Fitting a nanobody to an HTH CENPB-type domain-containing protein

The surface this nanobody covers belongs to an HTH CENPB-type domain-containing protein from Bacteroidota. It consists of strands bearing exposed hydrophobic side chains, a turn crowded with charged residues, and the loop at the end of the chain.

The target sequence: MAIPTNITREHVLRAIQRVDREGIPPRRNSRKWFLEYDKELYPVKLLISWANEFANGEELDSDPNVFILDMARKYLESLDFTIVNIALTKH

The starting nanobody: QLQLVESGGGLVQAGGSLRLSCTASGSNYVMGWFRQGPGKEREFVAVIGSNGVFTYYVDSVKGRFTISRDNAKNTLYLQMNSLKSEDTAVYYCAALVALGSSGTYYWGKGTRVTVSS

Co-folded model of the target and the binder:
């Protein structure tokens, strides 16, 4: 149960471009936690799943037994992406 | 400084509809609506991306409320249909301002919506 460590910032940017072209598939949206990029919002698990296709040739299965939201959030933060909790109203 | 001014609040009967507006000093933000009911904390309602394509709603309003924007007018909207008494709140327009690895919101002053039975 892990996110492959060879997923780079560039693979994630390619996943972002795919979301821009194709939209978010049914049931692949997130709750509360999103990646903010260029004033748009992206589901963090979807981005990791699709970035794995660019890195490793296949989507990473988003089953919680493979990886969970907190893992995806922390991984993307380690790549210096902005991750926001859209429900948070306090500092 | 970004300025946000809400309008369109009022008194409406349950089952009715109301459209809120928010004029912003710019259209280049992720924007949203929050609300604060009597004695409650401010809660998330809906968010929309800068180009108007991405939207996301809290479950309690999904299917009843629609967020939209008109970037030519720097205006954010919330169409509220099938209103319920639990929708009674002060509604706040918000703009997300990214600060490093996290974001924060700028807030309007709010507009009051009262849903009567």
């Amino acid at each position: 149960m892990a996110i492959p460590t060879n997923i780079t910032r560039e693979h994630v940017l390619r996943a972002i471009q795919r979301v821009d072209r194709e939209g978010i598939p049914p049931r692949r949206n997130s709750r509360k936690w999103f990646l903010e990029y260029d004033k748009e919002l992206y589901p963090v698990k979807l981005l990791i799943s699709w970035a794995n296709e660019f890195a490793n040739g296949e989507e990473l299965d988003s089953d919680p037994n493979v990886f969970i939201l907190d893992m995806a959030r922390k991984y993307l933060e380690s790549l210096d992406f902005t991750i926001v909790n859209i429900a948070l109203t306090k500092h | 400084q970004l300025q946000l001014v809400e309008s369109g609040g009022g008194l409406v009967q349950a089952g009715g509809s109301l459209r809120l507006s928010c004029t912003a000093s710019g259209s280049n933000y992720v924007m949203g609506w929050f609300r604060q009911g009597p004695g409650k904390e401010r809660e998330f309602v809906a968010v929309i991306g800068s180009n108007g394509v991405f939207t996301y709603y809290v479950d309690s309003v999904k299917g009843r409320f629609t967020i939209s924007r008109d970037n030519a007018k720097n205006t954010l909207y919330l169409q509220m249909n099938s209103l319920k008494s639990e929708d009674t709140a002060v509604y706040y327009c918000a703009a997300l301002v990214a600060l490093g690895s996290s974001g924060t919101y700028y807030w309007g002053k709010g507009t009051r919506v009262t849903v009567s039975s």

Numbering runs sequentially along each chain, with no antibody scheme. Every structure and binding effect here is computed rather than measured, reflecting how a structure prediction model judges the interface.

At the outset, binder V30, V47 and F54 gather around target L41, while binder F44, Y56 and Y105 meet target I86. Binder S50 and N51 hydrogen-bond to the charged stretch at target K39 and E40. Each design makes replacements in the parent sequence, the best one so far, and only an improvement is carried forward.

What's L96->A likely to do to binding? Likely diminish it. Binder L96 rests against target V84, and with alanine there the nanobody cannot be placed reliably. A lone methyl group is probably too short to maintain that hydrophobic contact.

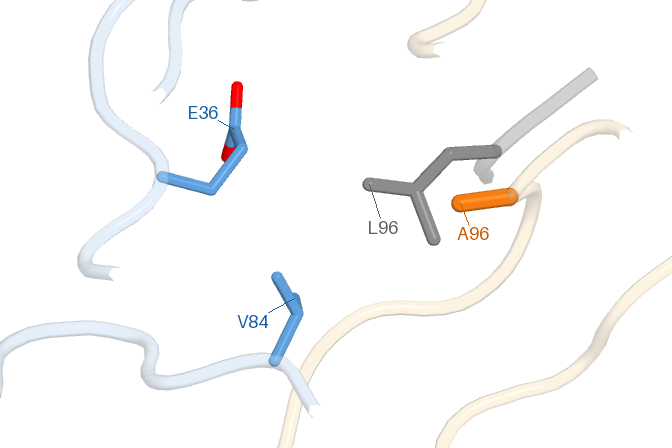
L96->A beside target E36 and V84, with the old side chain in gray, the new one in orange and target residues in blue. In every panel, a dashed line is a polar contact in that particular model; only those that persist from model to model count as bonds in the text.

Any binding benefit from G100->Q? No predicted benefit, and no harm. The glycine backbone hydrogen-bonds to target T82, whereas glutamine only grazes that residue. Binder Y56 picks up a contact with target N29, which may offset the loss.

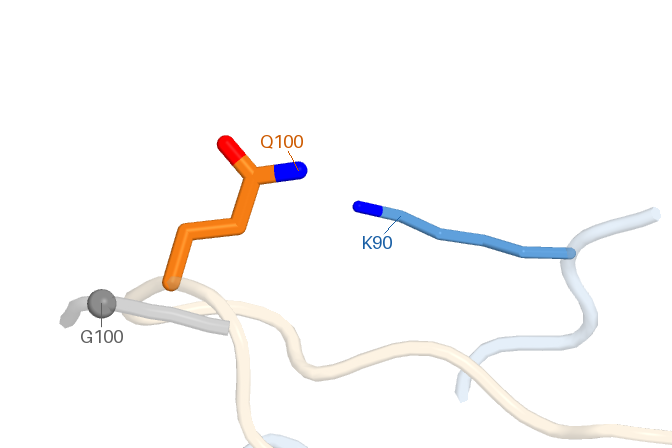
G100->Q shown with target K90.

What's the binding verdict on V30->L, F54->M and Y56->D together? Unfavorable: much weaker predicted binding. The original trio covers a largely hydrophobic area that includes target I24, F34, L41 and I86, and the new design has no dependable pose. Putting a charged aspartate there could be costly, but the three effects cannot be separated.

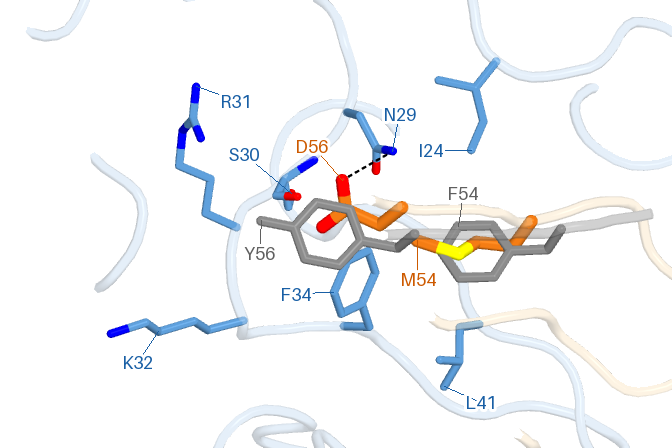
F54->M and Y56->D with target I24, N29, S30, R31, K32, F34 and L41.

What are G49->S, S50->G and Y105->W likely to do to binding? Likely weaken it. The new S49 hydrogen-bonds to target E40, but position 50 gives up its own bonds to E40 and keeps only its backbone pairing with target K39. Tryptophan preserves the tyrosine's contacts with target I86, while binder Y56 slips off target F34. No single replacement can be blamed.

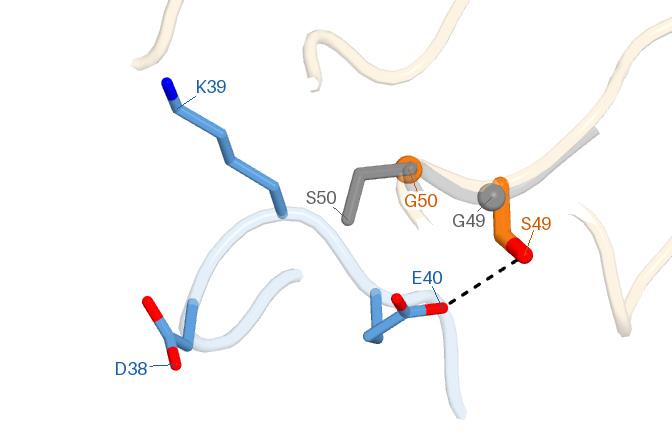
S50->G and G49->S beside target D38, K39 and E40.

Any binding benefit from Y105->I? None. It's a predicted liability. The tyrosine lies against target I86 and hydrogen-bonds to its backbone, and with isoleucine the binding mode becomes uncertain. The shorter, branched side chain has neither a ring nor a polar group, so it probably cannot do both jobs.

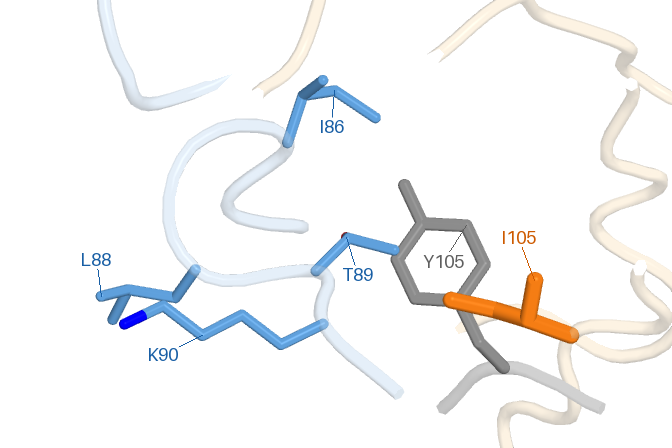
Y105->I with target I86, L88, T89 and K90.

What's the binding verdict on G49->D? Unfavorable: binding is expected to be far weaker. The glycine sits just within reach of target K39 and E40, and aspartate leaves no convincing complex. Crowding and repulsion from the acidic E40 are both plausible causes.

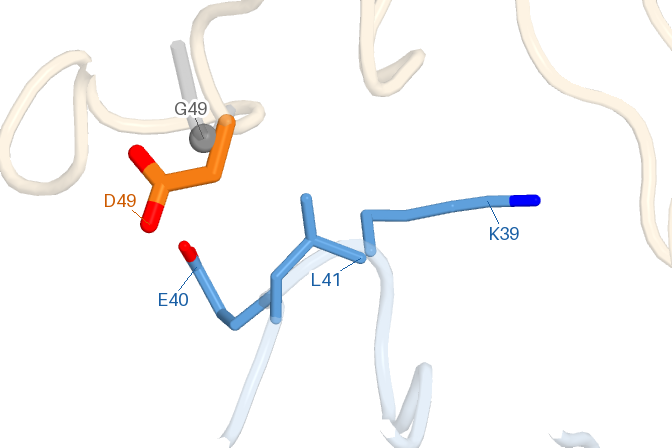
G49->D next to target K39, E40 and L41.

What's N51->H likely to do to binding? Likely nothing. Asparagine bonds to target E40 through both backbone and side chain. Histidine keeps the backbone bond and leans against E40 in place of the other, apparently an even trade.

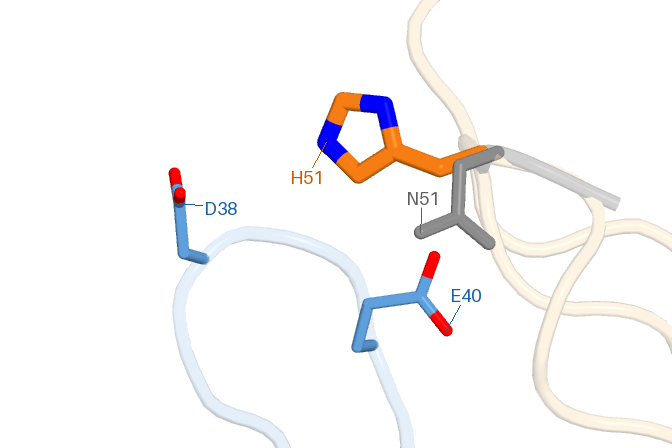
N51->H alongside target D38 and E40.

Does binding benefit from L96->I? No, it is predicted to suffer. The side chain's contact moves from target V84 to I86. Other contacts shift too: binder V47 leaves target L41 for I86, and binder V30 loses target K39. Branching closer to the backbone seems enough to alter how the nanobody sits, even at the same side-chain size.

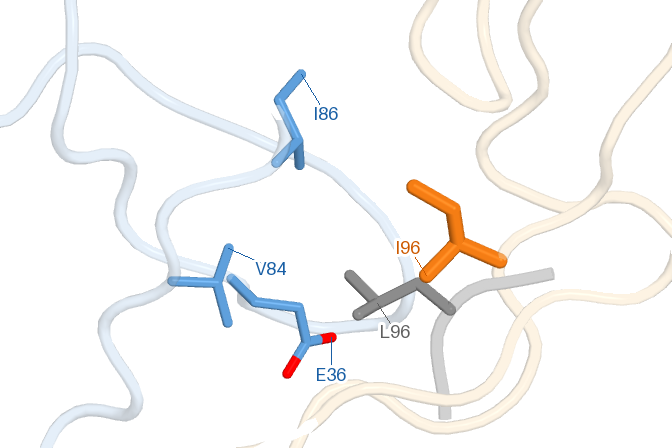
L96->I with target E36, V84 and I86.

What's the verdict on combining N51->F, Y56->F and G103->V? Unfavorable: weaker computed binding, with no trustworthy pose. Position 51 loses the amide that bonds to target E40, position 56 loses its hydroxyl near target F34 and I86, and position 103 gains bulk beside target V84. Any of these could contribute.

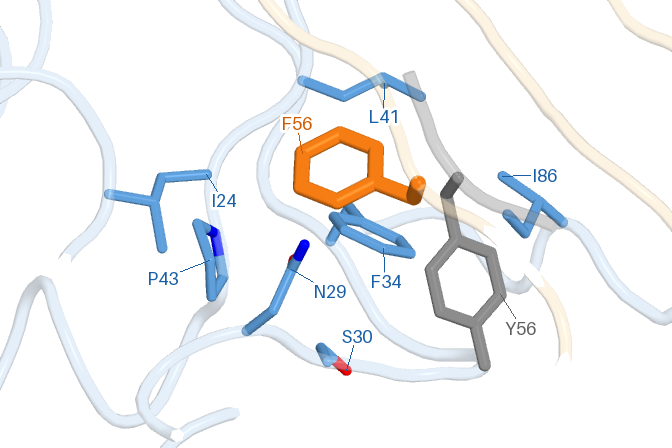
Y56->F among target I24, N29, S30, F34, L41, P43 and I86.

What's G100->L likely to do to binding? Likely reduce it. The backbone bond to target T82 disappears, and leucine finds no lasting partner. Glutamine loses the same bond without penalty, so the cost may instead come from leaving a greasy side chain exposed.

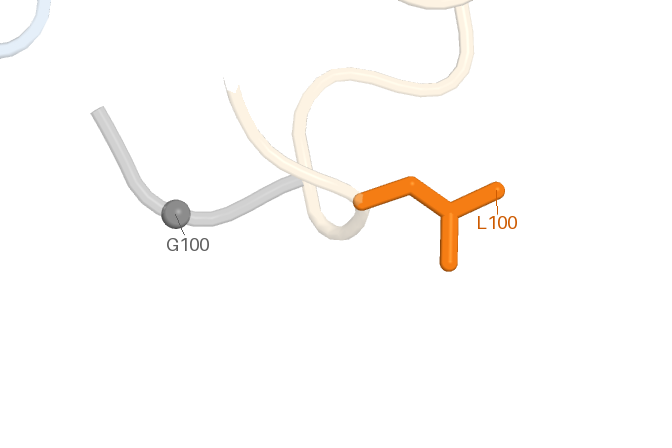
G100->L, with the old binder overlaid on the new pose and no target residue near enough to draw.

Any binding benefit from S102->G? Neither benefit nor harm is predicted. Serine only brushes target T82 and V84, and glycine adds similarly faint contacts with target I83 and K90. Binder V47 also reaches target I86. The serine hydroxyl appears to contribute little.

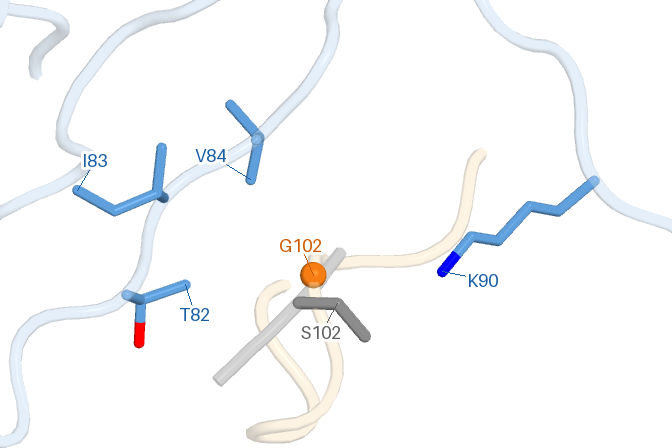
S102->G near target T82, I83, V84 and K90.

What's the binding verdict on F54->P? Unfavorable: a large predicted loss. Phenylalanine contacts target I24, F34 and L41, and with proline the model cannot settle on a complex. Besides removing the aromatic ring, proline restricts the backbone and eliminates its amide hydrogen, which may distort this part of the binder.

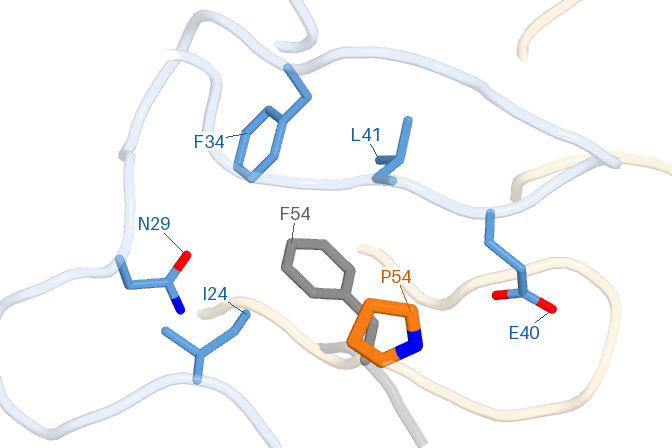
F54->P with target I24, N29, F34, E40 and L41.

What's F54->N likely to do to binding? Likely enhance it. Asparagine gives up the ring's packing and only skims target I24, E40, L41 and Y42. Meanwhile binder Y56 leaves target I86, settles against target I24 and N29, and hydrogen-bonds to the backbone of target L41. Binder S50 loses its side-chain bond to target E40.

The gain may come from making room for Y56. Since the ring is dispensable, proline's problem looks more like one of backbone geometry. This design becomes the parent sequence.

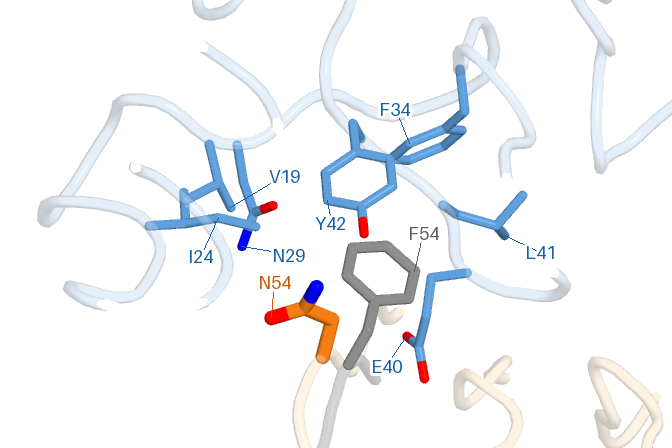
F54->N among target V19, I24, N29, F34, E40, L41 and Y42.

Any binding benefit from V30->D? None. It's predicted to be a severe liability. Valine nestles against target K39 and L41, and the aspartate design has no reliable placement. A nearby lysine might seem to invite an acid, but stripping water from a carboxylate beside leucine probably costs more than that pairing repays.

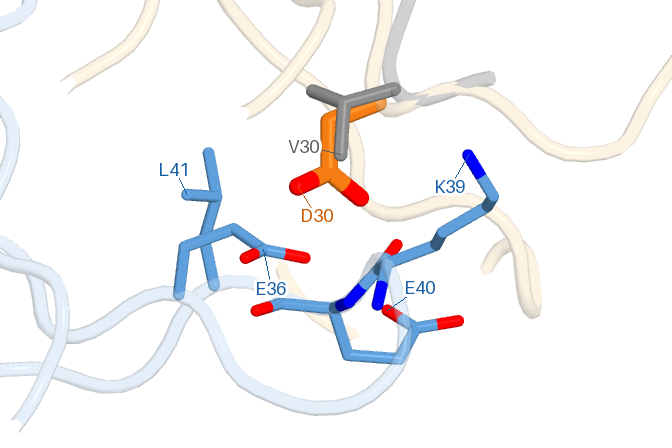
V30->D beside target E36, K39, E40 and L41.

What's the binding verdict on S101->R? Indifferent: no real change in the prediction. Serine hardly engages the target, while arginine lies against target W33, forms a salt bridge with E77 and pairs backbones with N85. It also approaches target R73, whose positive charge may cancel those gains.

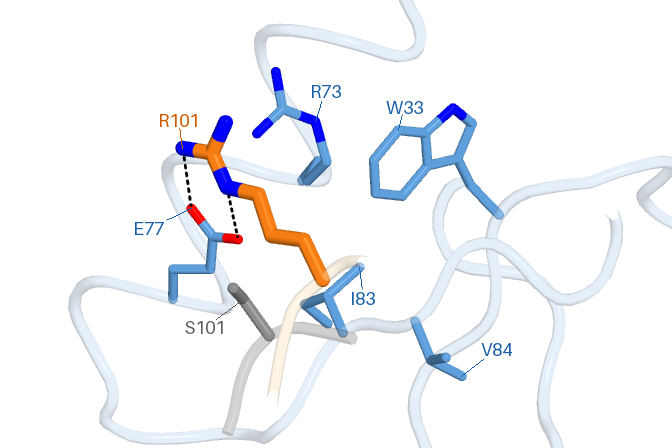
S101->R with target W33, R73, E77, I83 and V84.

What's S50->H likely to do to binding? Probably very little. Histidine loses serine's side-chain bond to the backbone of target K39, but keeps the packing there and its own backbone bonds to K39 and E40. Binder N54 gains a bond to the backbone of target L41. Position 50 seems to work largely through its main chain.

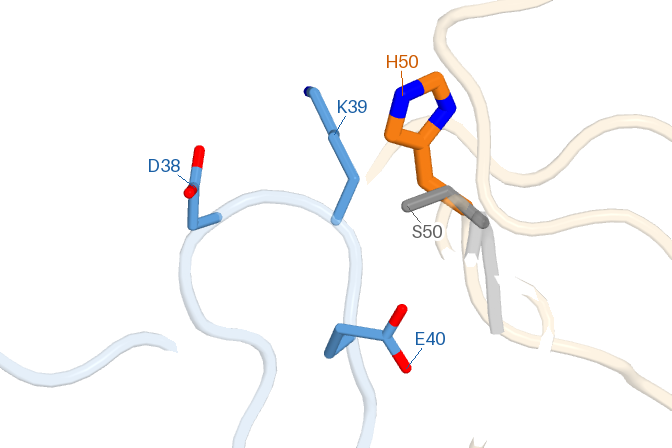
S50->H next to target D38, K39 and E40.

Any binding benefit from N51->R, G52->N and A98->P together? Yes, a predicted benefit. Where asparagine reaches only target E40, arginine keeps the backbone bond there, forms salt bridges with target D20 and D38, and hydrogen-bonds to target Y42 and the D38 backbone. The backbones of binder N52 and V53 now bond to E40 too. Proline touches target E36 as alanine does, and binder Y56 loses its contacts with target I24, N29 and L41.

A long, positive side chain reaching an acidic patch is an appealing explanation, though no design isolates it. All three replacements join the parent sequence.

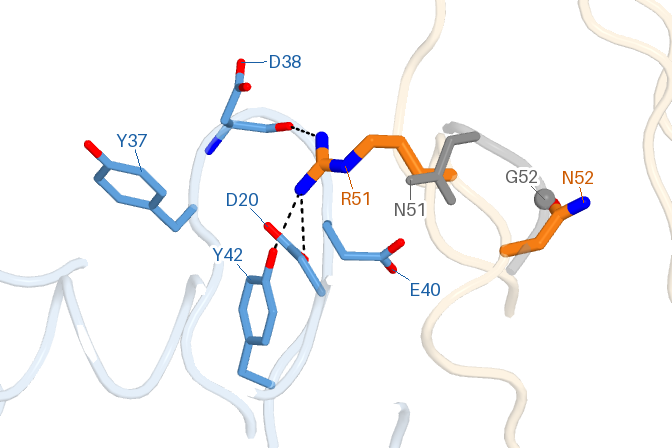
N51->R and G52->N with target D20, Y37, D38, E40 and Y42.

What's the binding verdict on V53->K? Indifferent: modelled binding stays about level. Lysine keeps the backbone bond to target E40 but loses valine's packing and forms no salt bridge. Nearby changes appear to balance, with binder N52 gaining a bond to target D20 and binder N54 losing one to target N29.

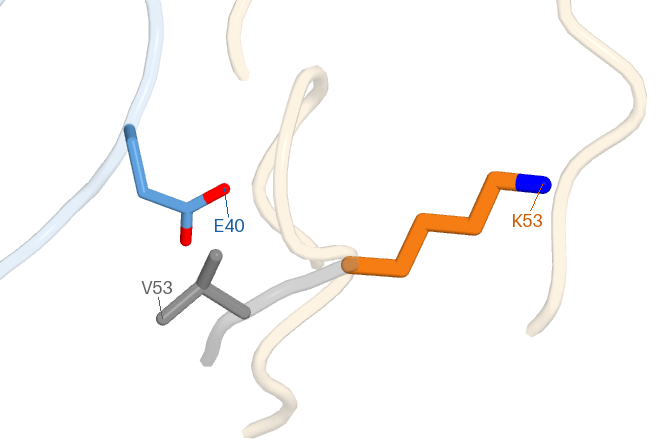
V53->K beside target E40, with the old binder overlaid on the new pose.

What's Y56->I likely to do to binding? Likely strengthen it. In this parent sequence the tyrosine touches target R31, F34 and I86, and isoleucine keeps just the hydrophobic partners, F34 and I86. Binder K62 also no longer sits close to target R31. A more compact fit and less repulsion between positive charges may both help, and the replacement is kept.

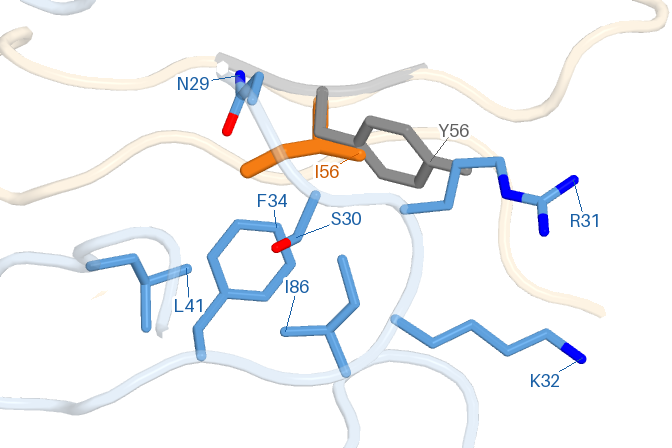
Y56->I among target N29, S30, R31, K32, F34, L41 and I86.

That makes the best design the one carrying N51->R, G52->N, F54->N, Y56->I and A98->P. It is predicted to bind far better than the starting nanobody, and its interface is modelled with confidence.

Its sequence: QLQLVESGGGLVQAGGSLRLSCTASGSNYVMGWFRQGPGKEREFVAVIGSRNVNTIYVDSVKGRFTISRDNAKNTLYLQMNSLKSEDTAVYYCAALVPLGSSGTYYWGKGTRVTVSS

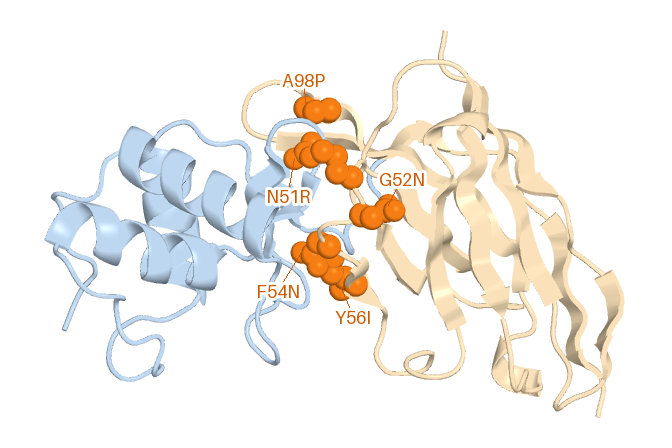
The whole final complex, with the target in pale blue, the binder in pale orange and side chains that differ from the start as orange spheres.

So what does this target want from a binder? Around its charged turn, the predictions favor backbone hydrogen bonds from binder positions 50 to 54 to target K39 and E40. Serine or histidine serves at 50. Arginine at 51 reaches target D20 and D38, though its benefit is seen only together with binder N52 and P98. At 54, a small polar asparagine is preferred to phenylalanine.

Across the hydrophobic surface, the predictions favor well-fitted nonpolar side chains: valine at binder position 30 against target L41, isoleucine at 56 against target F34 and I86, and leucine at 96 against target V84. Binder position 105 appears to want a ring that can also hydrogen-bond to the backbone of target I86, as tyrosine does. Binder F34, F44, V47 and W107 add packing but remain untested.

The predictions argue most strongly against aspartate at binder positions 30 or 49 and proline at 54. They also disfavor alanine or isoleucine at 96, leucine at 100 and isoleucine at 105. Extra positive charge at 53 or 101 brings no computed gain, so a charged side chain seems worth adding only where it reaches an opposite charge without meeting a like one.